The target was an XRE family transcriptional regulator from Corallococcus.

Target sequence: MKNPDWLKRAAERSTVEPGMLGNVFGTYQVLEDCTAEALAEELGCTLDTLNLLALCRRPEGDAFIEQVKDICRRFDVTPSALVSVLRRVEVMDALDTDASNGETSRDRGPLLLAAKDRPRDGGRKP

Starting antibody Fv, numbered sequentially along each chain: VH: EVQLVQSGAEVKKPGESLKISCKGSGYGLISSLGGWVRQMPGKGLEWMGIIFINVSKTRYSPSFQGQVTISADKSITTAYLQWSSLKASDTAMYYCARARNTTVHIGFALWGQGTLVTVSS VL: DIVMTQTPLSSPVTLGQPASISCRSSQSLEDLGGNNLLSWLQQRPGQPPRLLIYEASNRASGVPDRFSGSGAGTDFTLKISRVEAEDVGVYYCMQDFFLSFTFGGGTKVEIK

The two are predicted to dock like this:
């Protein structure tokens, strides 16, 4: 189905929904002062694909890797590229809180924990 | 082509204030993410802090927290490093760096030419 | 805090011979997407640092193919297959994970 107006409007609405990947993309665009087209190019996808991605839930918690893989498989985006965008936003989010000193795991997203400091699979549940 | 151009060398006395700058110039995409690095004479590189220039959010290295102020002016694509009261031990070369805007390139691909700060009586 | 340890501190090399520089981090630099957040910088005498390698193994634009990076997790290596006179300088590894950007102590490459 090719309906750019419907999809574009839904993606725009997702930018203000916490927990949506569209919120991550909107934050990234503010950080980098870039267009949606430029972000799509960085992800190696089309603008239509970016707008579909925006409607996904933001990967989080113990299922982060599984959720990233599922999204990337469904939309043909590399996990490395998506994670890089997510990390840039996680770094900015960490700068907004006192937890920038790393006192709570809740204020540090999954991408900012070092691999050896991460809990075992199933060890931490949100 | 994108370049980072830093303000010129400074000769200062202890207790004086100083604000040095780093401006992005040329065309091309530059990430908002930048940072400041100190290199003391004959020594290695030390990160001082980072800034997202477009939103003016900063984080300092623990060694520099409270010692310097990092700031930015997005309208002229410029980051700043400033001291309220210089010490002789602040004598060093200061570099700014910026990431490029790519998903696989998080590190600092762009480096300024350096600003030599000399603090002596 | 992530500690970056480089060895050797000095690498005198005969012109045309290989050089190898090691960097070890106190924590894994591999993120959940499989990216290794380790860069190599070159600083020629009297010049600012220059990015050589990003994400452990990718050469930056304009960097000769005699430079190569490898490794993952905590152990990384920079190799120069045939050292040229212009390669004299100090090489730093740098991690750009999370809210800190820390450097190794540097390795001085010089022609003997």
């Amino acid at each position: 189905m090719k309906n750019p107006d419907w999809l574009k409007r839904a993606a725009e609405r997702s930018t203000v929904e916490p927990g949506m990947l569209g919120n991550v993309f909107g934050t990234y665009q503010v950080l980098e002062d870039c267009t949606a087209e430029a972000l799509a190019e960085e992800l190696g996808c089309t603008l239509d694909t970016l707008n579909l991605l925006a409607l996904c839930r933001r990967p989080e918690g113990d299922a982060f890797i599984e959720q990233v893989k599922d999204i990337c498989r469904r939309f043909d985006v590399t996990p490395s590229a998506l994670v890089s965008v997510l990390r840039r936003v996680e770094v900015m989010d960490a700068l907004d809180t006192d937890a920038s000193n790393g006192e709570t795991s809740r204020d540090r997203g999954p991408l900012l924990l070092a691999a050896k400091d991460r809990p075992r699979d199933g060890g931490r549940k949100p | 082509e994108v370049q980072l151009v830093q303000s010129g060398a400074e000769v200062k006395k202890p207790g004086e204030s100083l604000k040095i700058s780093c401006k992005g110039s040329g065309y091309g995409l530059i990430s908002s993410l930048g940072g400041w690095v100190r290199q003391m004479p004959g020594k290695g590189l030390e990160w001082m802090g980072i800034i997202f220039i477009n939103v003016s959010k900063t984080r300092y290295s623990p060694s520099f927290q409270g010692q310097v102020t990092i700031s930015a002016d997005k309208s002229i694509t410029t980051a700043y490093l400033q001291w309220s009261s210089l010490k002789a031990s602040d004598t060093a070369m200061y570099y700014c760096a910026r990431a490029r805007n790519t998903t696989v390139h998080i590190g600092f691909a762009l480096w300024g030419q350096g600003t030599l700060v000399t603090v002596s009586s | 805090d992530i500690v970056m340890t480089q060895t050797p501190l000095s690498s005198p090399v005969t012109l045309g011979q290989p050089a190898s520089i090691s960097c070890r981090s106190s924590q894994s630099l591999e993120d959940l997407g499989g990216n290794n957040l380790l860069s190599w910088l070159q600083q020629r005498p009297g010049q600012p640092p220059r990015l050589l390698i990003y994400e452990a193994s990718n050469r930056a634009s304009g960097v000769p193919d005699r430079f190569s990076g490898s490794g993952a997790g905590t152990d990384f290596t920079l190799k120069i297959s045939r050292v040229e006179a212009e390669d004299v300088g100090v090489y730093y590894c740098m991690q750009d994970f999370f809210l800190s950007f820390t450097f190794g102590g540097g390795t001085k490459v010089e022609i003997k």

All structures and outcomes here were computed predictions, and none was measured.

What the light-chain swaps G33V and F98Q did, basically, was boost predicted binding over the starting design. In CDR-L1, Gly33 had only grazed target Ser80 and Val83, whereas valine supplied a branched, nonpolar side chain that packed against Val83. In CDR-L3, Phe98 had held no lasting contact, while glutamine lay against target Asp107 and hydrogen-bonded to its backbone. The pose shifted, adding a hydrogen bond from the heavy-chain Arg100 backbone to target Arg88 and bringing heavy-chain Ile106 onto target Val91. Either swap could have been responsible. Both were carried forward into the template, the best design so far.

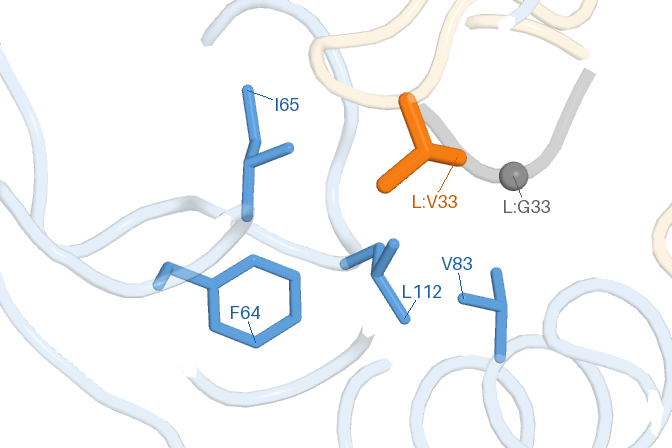
Light-chain G33V is shown near target Phe64, Ile65, Val83 and Leu112, with the old residue gray, the new side chain orange and the target blue. These views use one predicted model apiece and draw its polar contacts as dashes; the discussion ignores those that don't recur across predictions.

The heavy-chain swaps K57G and V104L reduced predicted affinity relative to the template. Lys57 in CDR-H2 had rested against target Met92, Leu95 and Asp96 and formed a salt bridge with Asp96, using both its hydrocarbon stem and its charged tip. Glycine kept only a faint touch on Leu95. In CDR-H3, Val104 had packed against target Ser80 and Ser84, while leucine met Ala81 instead. The binder moved, losing the new Arg100 and Ile106 contacts and separating heavy-chain Phe52 from target Met92. Removing the lysine was a plausible cost, although this variant did not isolate it.

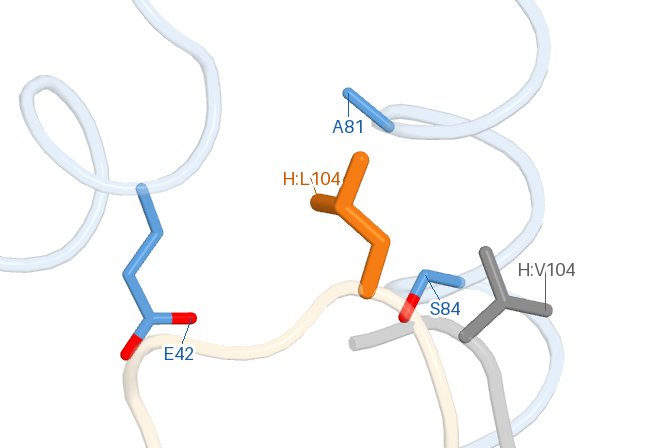
Heavy-chain V104L is shown near target Glu42, Ala81 and Ser84, with the old binder laid onto the new pose.

Engineered into the template, heavy-chain T58Y preserved predicted binding. Threonine at this CDR-H2 position had only brushed target Leu95, and the much larger tyrosine did the same, so its ring apparently found little to grip. A change of pose gave the light-chain Phe97 backbone a hydrogen bond to target Arg87, but the template stayed as it was.

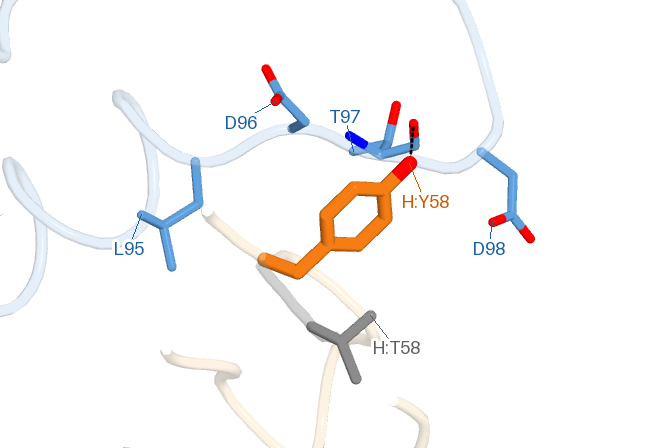
Heavy-chain T58Y is shown with target Leu95, Asp96, Thr97 and Asp98.

The heavy-chain I106F variant came out level with the template in predicted affinity. Isoleucine and phenylalanine both packed against target Arg87 and Val91, suggesting that this CDR-H3 site accepted either hydrophobic shape. As the pose adjusted, light-chain Leu32 reached target Phe64, while heavy-chain Ile50, Phe52 and Asn54 lost their packing against target Leu95, Met92 and Leu31, respectively. Isoleucine was retained.

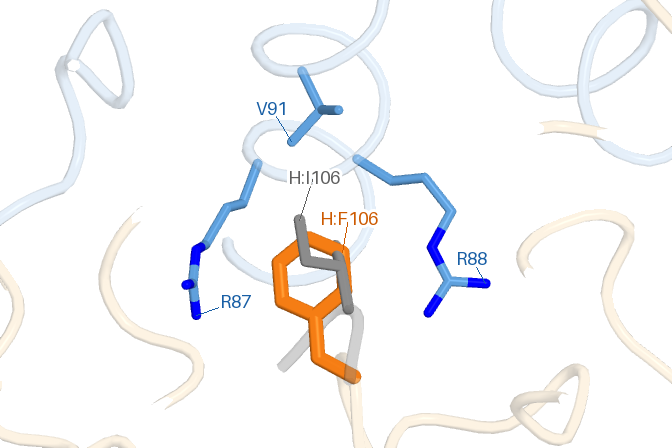
Heavy-chain I106F is shown beside target Arg87, Arg88 and Val91.

The modeling suggested that heavy-chain L33P, versus the template, greatly loosened binding. Leu33 in CDR-H1 had made only marginal contact with target Arg88. The proline variant could not be placed reliably on the target, so no new contacts could be read. Proline restricts the backbone and lacks an amide hydrogen, and it may have distorted the loop that presented heavy-chain Ser31 and Ser32 to the target. The swap was dropped.

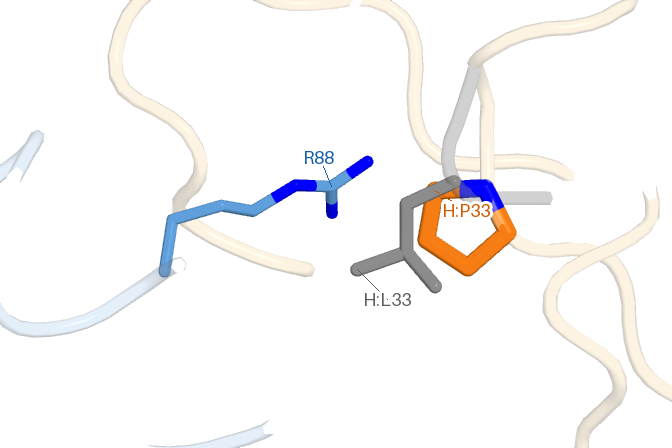
Heavy-chain L33P is shown with target Arg88.

The light-chain swap V33I basically left predicted binding as it was. Isoleucine packed against target Val83 just as valine had, and its extra carbon seemed to offer no advantage. The pose changed and the heavy-chain Arg100 backbone lost its hydrogen bond to target Arg88. The template kept valine.

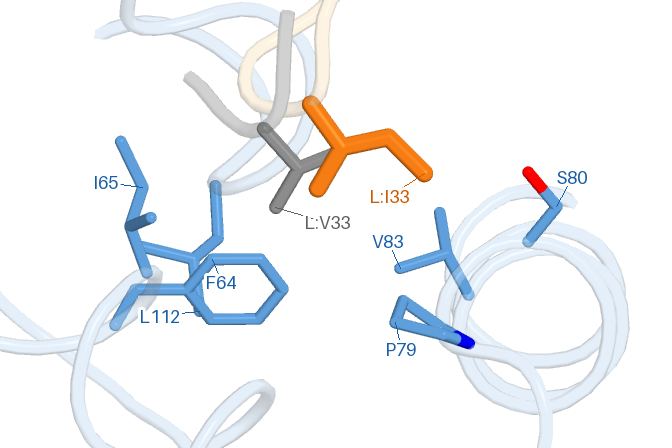
Light-chain V33I is shown among target Phe64, Ile65, Pro79, Ser80 and Val83.

Together, light-chain V33I and G34E were neutral with respect to predicted affinity. This time isoleucine reached target Pro79 as well as Val83. Gly34 had skimmed target Gly123, and glutamate found no stable partner for its charge. In the altered pose, light-chain Leu32 met target Phe64 and light-chain Phe97 met target Ala115, while heavy-chain Ile50 left target Leu95. The added packing brought no net benefit, and neither swap was kept.

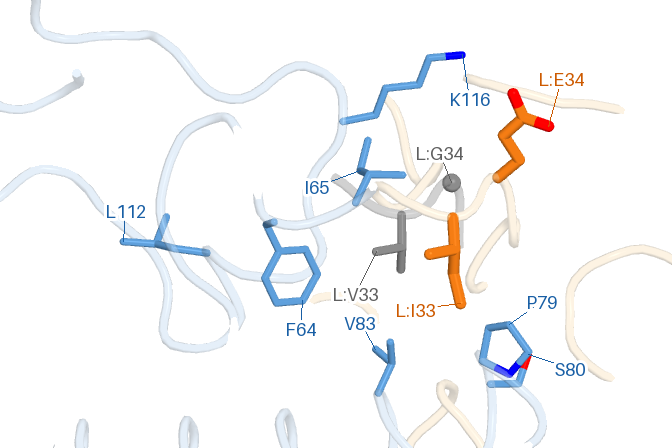
Light-chain V33I and G34E are shown with target residues including Pro79, Val83, Leu112 and Lys116.

Introduced into the template, light-chain V33T maintained predicted binding. Threonine has nearly the shape of valine, with a hydroxyl in place of one methyl, and it still sat against target Val83. Valine, isoleucine and threonine all branch at the beta carbon, so that shared shape may have mattered more here than strict hydrophobicity. Valine again stayed.

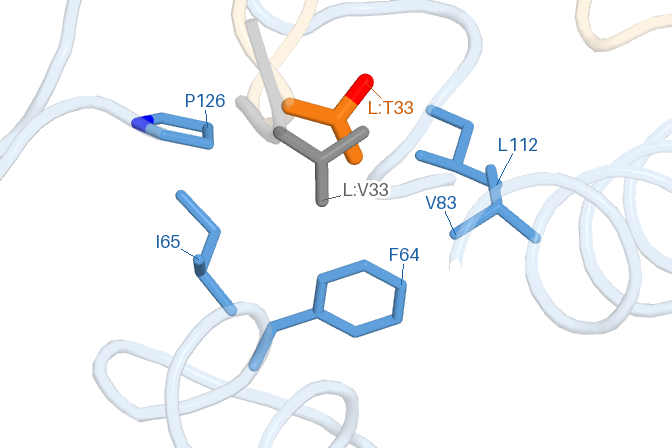
Light-chain V33T is shown near target Phe64, Ile65, Val83, Leu112 and Pro126.

The heavy-chain L33E variant showed a loss of predicted affinity. Glutamate formed a salt bridge with target Arg88, which leucine had hardly reached. However, the binder shifted, heavy-chain Ser32 lost its hydrogen bonds to the target Leu31 backbone and to Glu32, and heavy-chain Ile50 came off target Leu95. The new charge pair apparently did not repay the disturbance around it, and leucine remained.

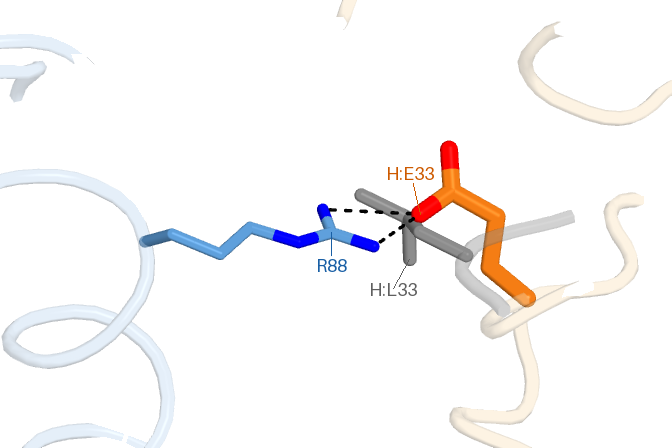
Heavy-chain L33E is shown beside target Arg88.

The modeled complex suggested that heavy-chain R59Y with light-chain F97T loosened binding. Arg59 in CDR-H2 had packed against target Leu95 and formed a salt bridge with Asp107, and the uncharged tyrosine kept only the packing. Phe97 in CDR-L3 had lain on target Gly109 and Pro110, whereas the smaller threonine met Ala114. The shifted pose paired light-chain Asp96 with target Arg87 in a salt bridge and set light-chain Leu32 on target Phe64, but parted heavy-chain Ile50 from target Leu95. The cost could not be assigned to either swap, and both were discarded.

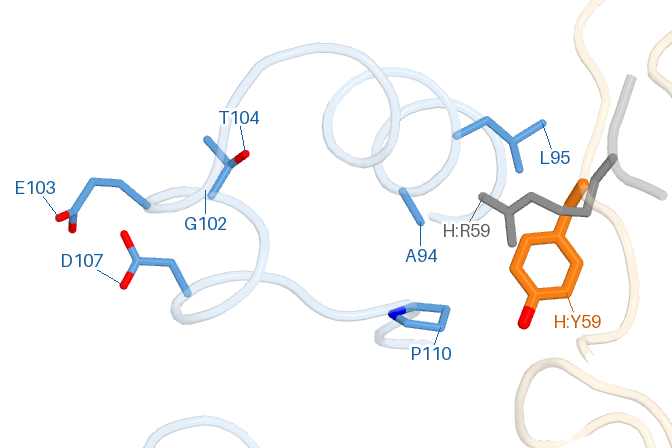
Heavy-chain R59Y is shown with target residues including Ala94, Leu95, Asp107 and Pro110.

What heavy-chain L33Y and T103S did was reduce predicted binding. Tyrosine only grazed target Arg88 and Val91, adding bulk but little contact over leucine. In CDR-H3, the Thr103 backbone had hydrogen-bonded to target Ser84, while serine made just glancing contacts there and nearby. With the change of pose, heavy-chain Arg100 lost its bond to target Arg88 and heavy-chain Ile106 left target Val91. Neither swap was kept. Every replacement of heavy-chain Leu33 had now fared poorly, consistent with a role in supporting the loops, though T103S could have contributed here.

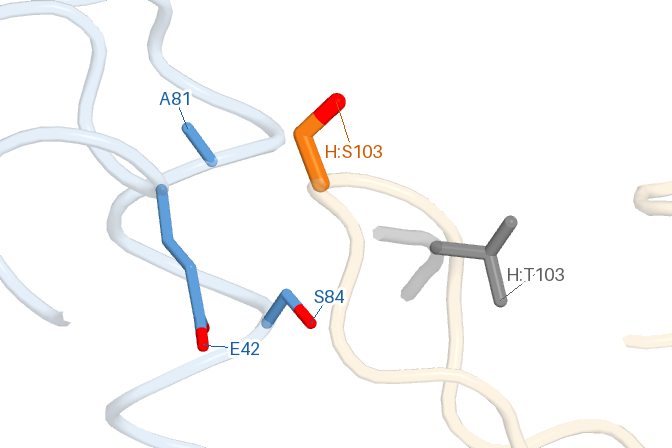
Heavy-chain T103S is shown near target Glu42, Ala81 and Ser84, with the old binder superimposed on the new pose.

The heavy-chain swaps S31H and R59K lowered predicted affinity for the target. The small Ser31 in CDR-H1 had hydrogen-bonded to target Glu32 and Arg88, and the bulkier histidine held no persistent contact. Lys59 still packed against target Leu95 but, despite its positive charge, did not reproduce arginine's salt bridge to Asp107. As the binder moved, light-chain Leu32 and Asn35 gained contacts, while heavy-chain Ile50, Asn54 and Ile106 gave up packing. The missing polar bonds at either swapped site may have explained the result, and the template was unchanged.

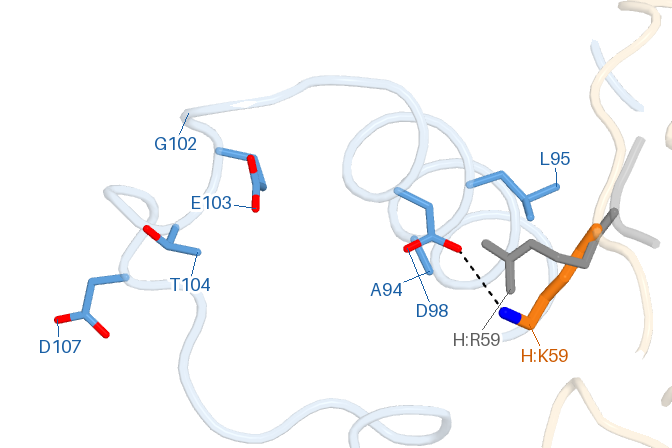
Heavy-chain R59K is shown with target residues including Ala94, Leu95, Asp98 and Asp107.

Engineered into the template, light-chain D31P tightened predicted binding. Asp31 in CDR-L1 had formed a salt bridge with target Arg87 in the starting design, but in the template it merely rested on Pro110. Proline only brushed target Ile65, so its own contacts did not explain the gain. The pose shifted: heavy-chain Asn101 hydrogen-bonded to target Tyr28, heavy-chain Thr102 packed against target Glu42, and the heavy-chain His105 backbone bonded to target Arg88, although heavy-chain Ile50 left target Leu95. Proline may have reshaped CDR-L1 in a way that let CDR-H3 seat better. This variant became the template.

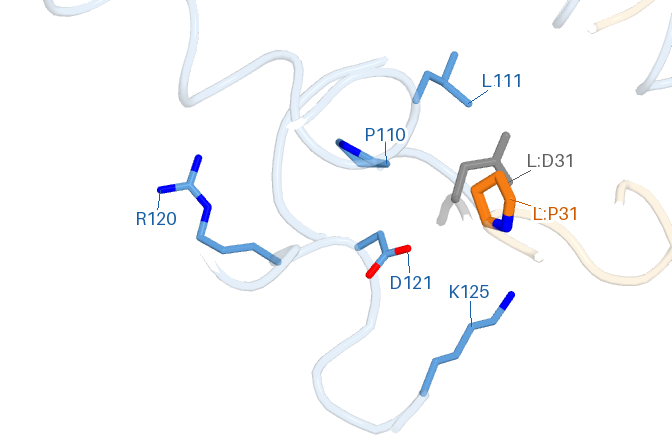
Light-chain D31P is shown with target Pro110, Leu111, Arg120, Asp121 and Lys125.

The variant with heavy-chain T102G and H105S gave a gain in predicted affinity over that template. Glycine gave up threonine's packing against target Glu42 and only skimmed Glu42, Ser84 and Arg88. Serine kept the backbone hydrogen bond that histidine had made to target Arg88. Elsewhere in CDR-H3, Asn101 settled on target Glu32, the Thr103 backbone bonded to target Arg88, and Ile106 packed against the same arginine, while heavy-chain Val55 in CDR-H2 lost target Met92. Smaller side chains perhaps let the loop fit more closely around Arg88. The swaps were not tested separately, and both entered the template.

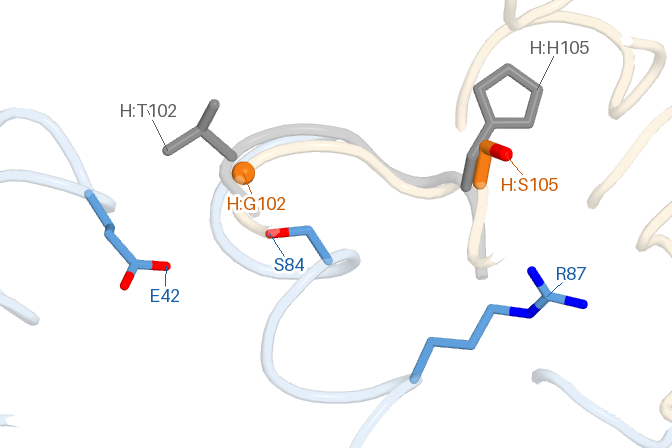
Heavy-chain T102G and H105S are shown near target Glu42, Ser84 and Arg87.

The modeled complex suggested that heavy-chain I30L and R59G did not appreciably change binding. Leucine in CDR-H1, like isoleucine, hardly met target Glu32. In this template Arg59 no longer had its salt bridge and only grazed target Ala94 and Leu95, so there was probably little to lose, and glycine still brushed Leu95. Light-chain Phe97 and Leu99 came off target Ala114 and Val91, respectively, without evident net cost. Neither swap was adopted.

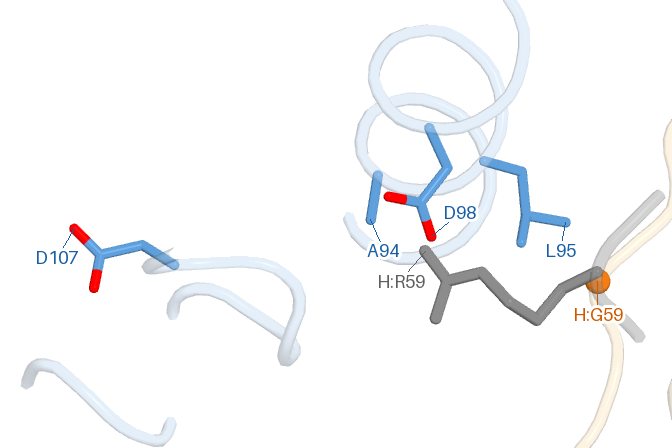
Heavy-chain R59G is shown with target Ala94, Leu95, Asp98 and Asp107.

What heavy-chain R59P did was weaken predicted binding. Proline, like arginine, made only slight contact with target Leu95. However, heavy-chain Lys57 lost its packing against that leucine, and heavy-chain Ile106 came away from target Arg87 and Arg88. Since glycine had been tolerated here alongside I30L, the likelier cause was proline's constraint on the backbone rather than the absence of arginine. The template stood.

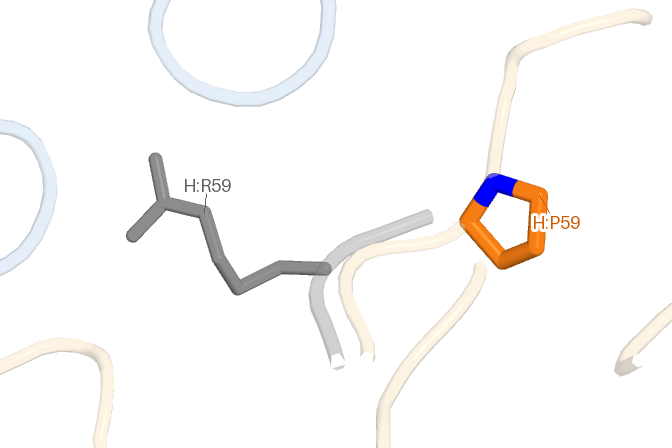
Heavy-chain R59P is shown with the old binder laid onto the new pose and no target residue near enough to draw.

The best design overall carried light-chain D31P, G33V and F98Q with heavy-chain T102G and H105S. It was predicted to bind far better than the starting design, and its interface was modeled with confidence.

Final sequence: VH: EVQLVQSGAEVKKPGESLKISCKGSGYGLISSLGGWVRQMPGKGLEWMGIIFINVSKTRYSPSFQGQVTISADKSITTAYLQWSSLKASDTAMYYCARARNGTVSIGFALWGQGTLVTVSS VL: DIVMTQTPLSSPVTLGQPASISCRSSQSLEPLVGNNLLSWLQQRPGQPPRLLIYEASNRASGVPDRFSGSGAGTDFTLKISRVEAEDVGVYYCMQDFQLSFTFGGGTKVEIK

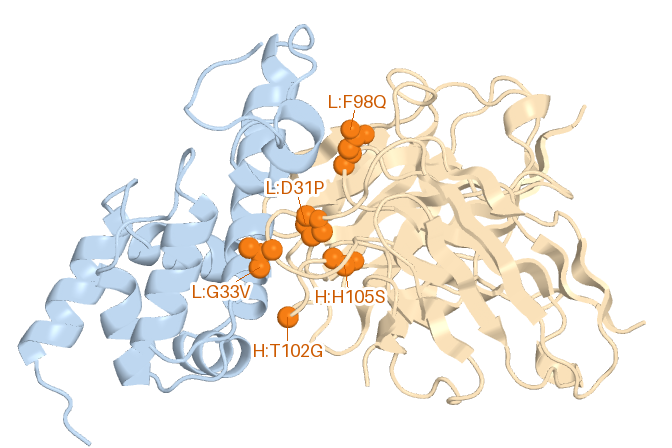
The final complex is shown with the target pale blue, the binder pale orange and the side chains that differ from the start as orange spheres.

For this target, the predictions favored a CDR-H3 that offered backbone hydrogen bonds to target Arg87 and Arg88, with small residues at heavy-chain positions 102 and 105 taken together. Heavy-chain Asn101 supplied polar bonds to target Tyr28, Glu32 and Arg88, and a hydrophobic residue at heavy-chain 106 covered target Arg87 and Val91. Around that center, heavy-chain Ser31 and Ser32 bonded to target Glu32, the aromatic heavy-chain Phe52 lay across target Leu31, Val91, Met92 and Leu95, and heavy-chain Lys57 paired with target Asp96.

On the light-chain side, the predictions favored proline at 31 and a beta-branched residue at 33 against target Val83, with the acidic light-chain Asp96 facing target Arg87. Light-chain Gln98 held no steady contact in the final complex, so its contribution remained uncertain. The predictions disfavored replacing heavy-chain Leu33, even to gain a salt bridge, and placing proline at heavy-chain 59. Less certainly, because those swaps came in pairs, they also disfavored giving up heavy-chain Ser31 or Lys57.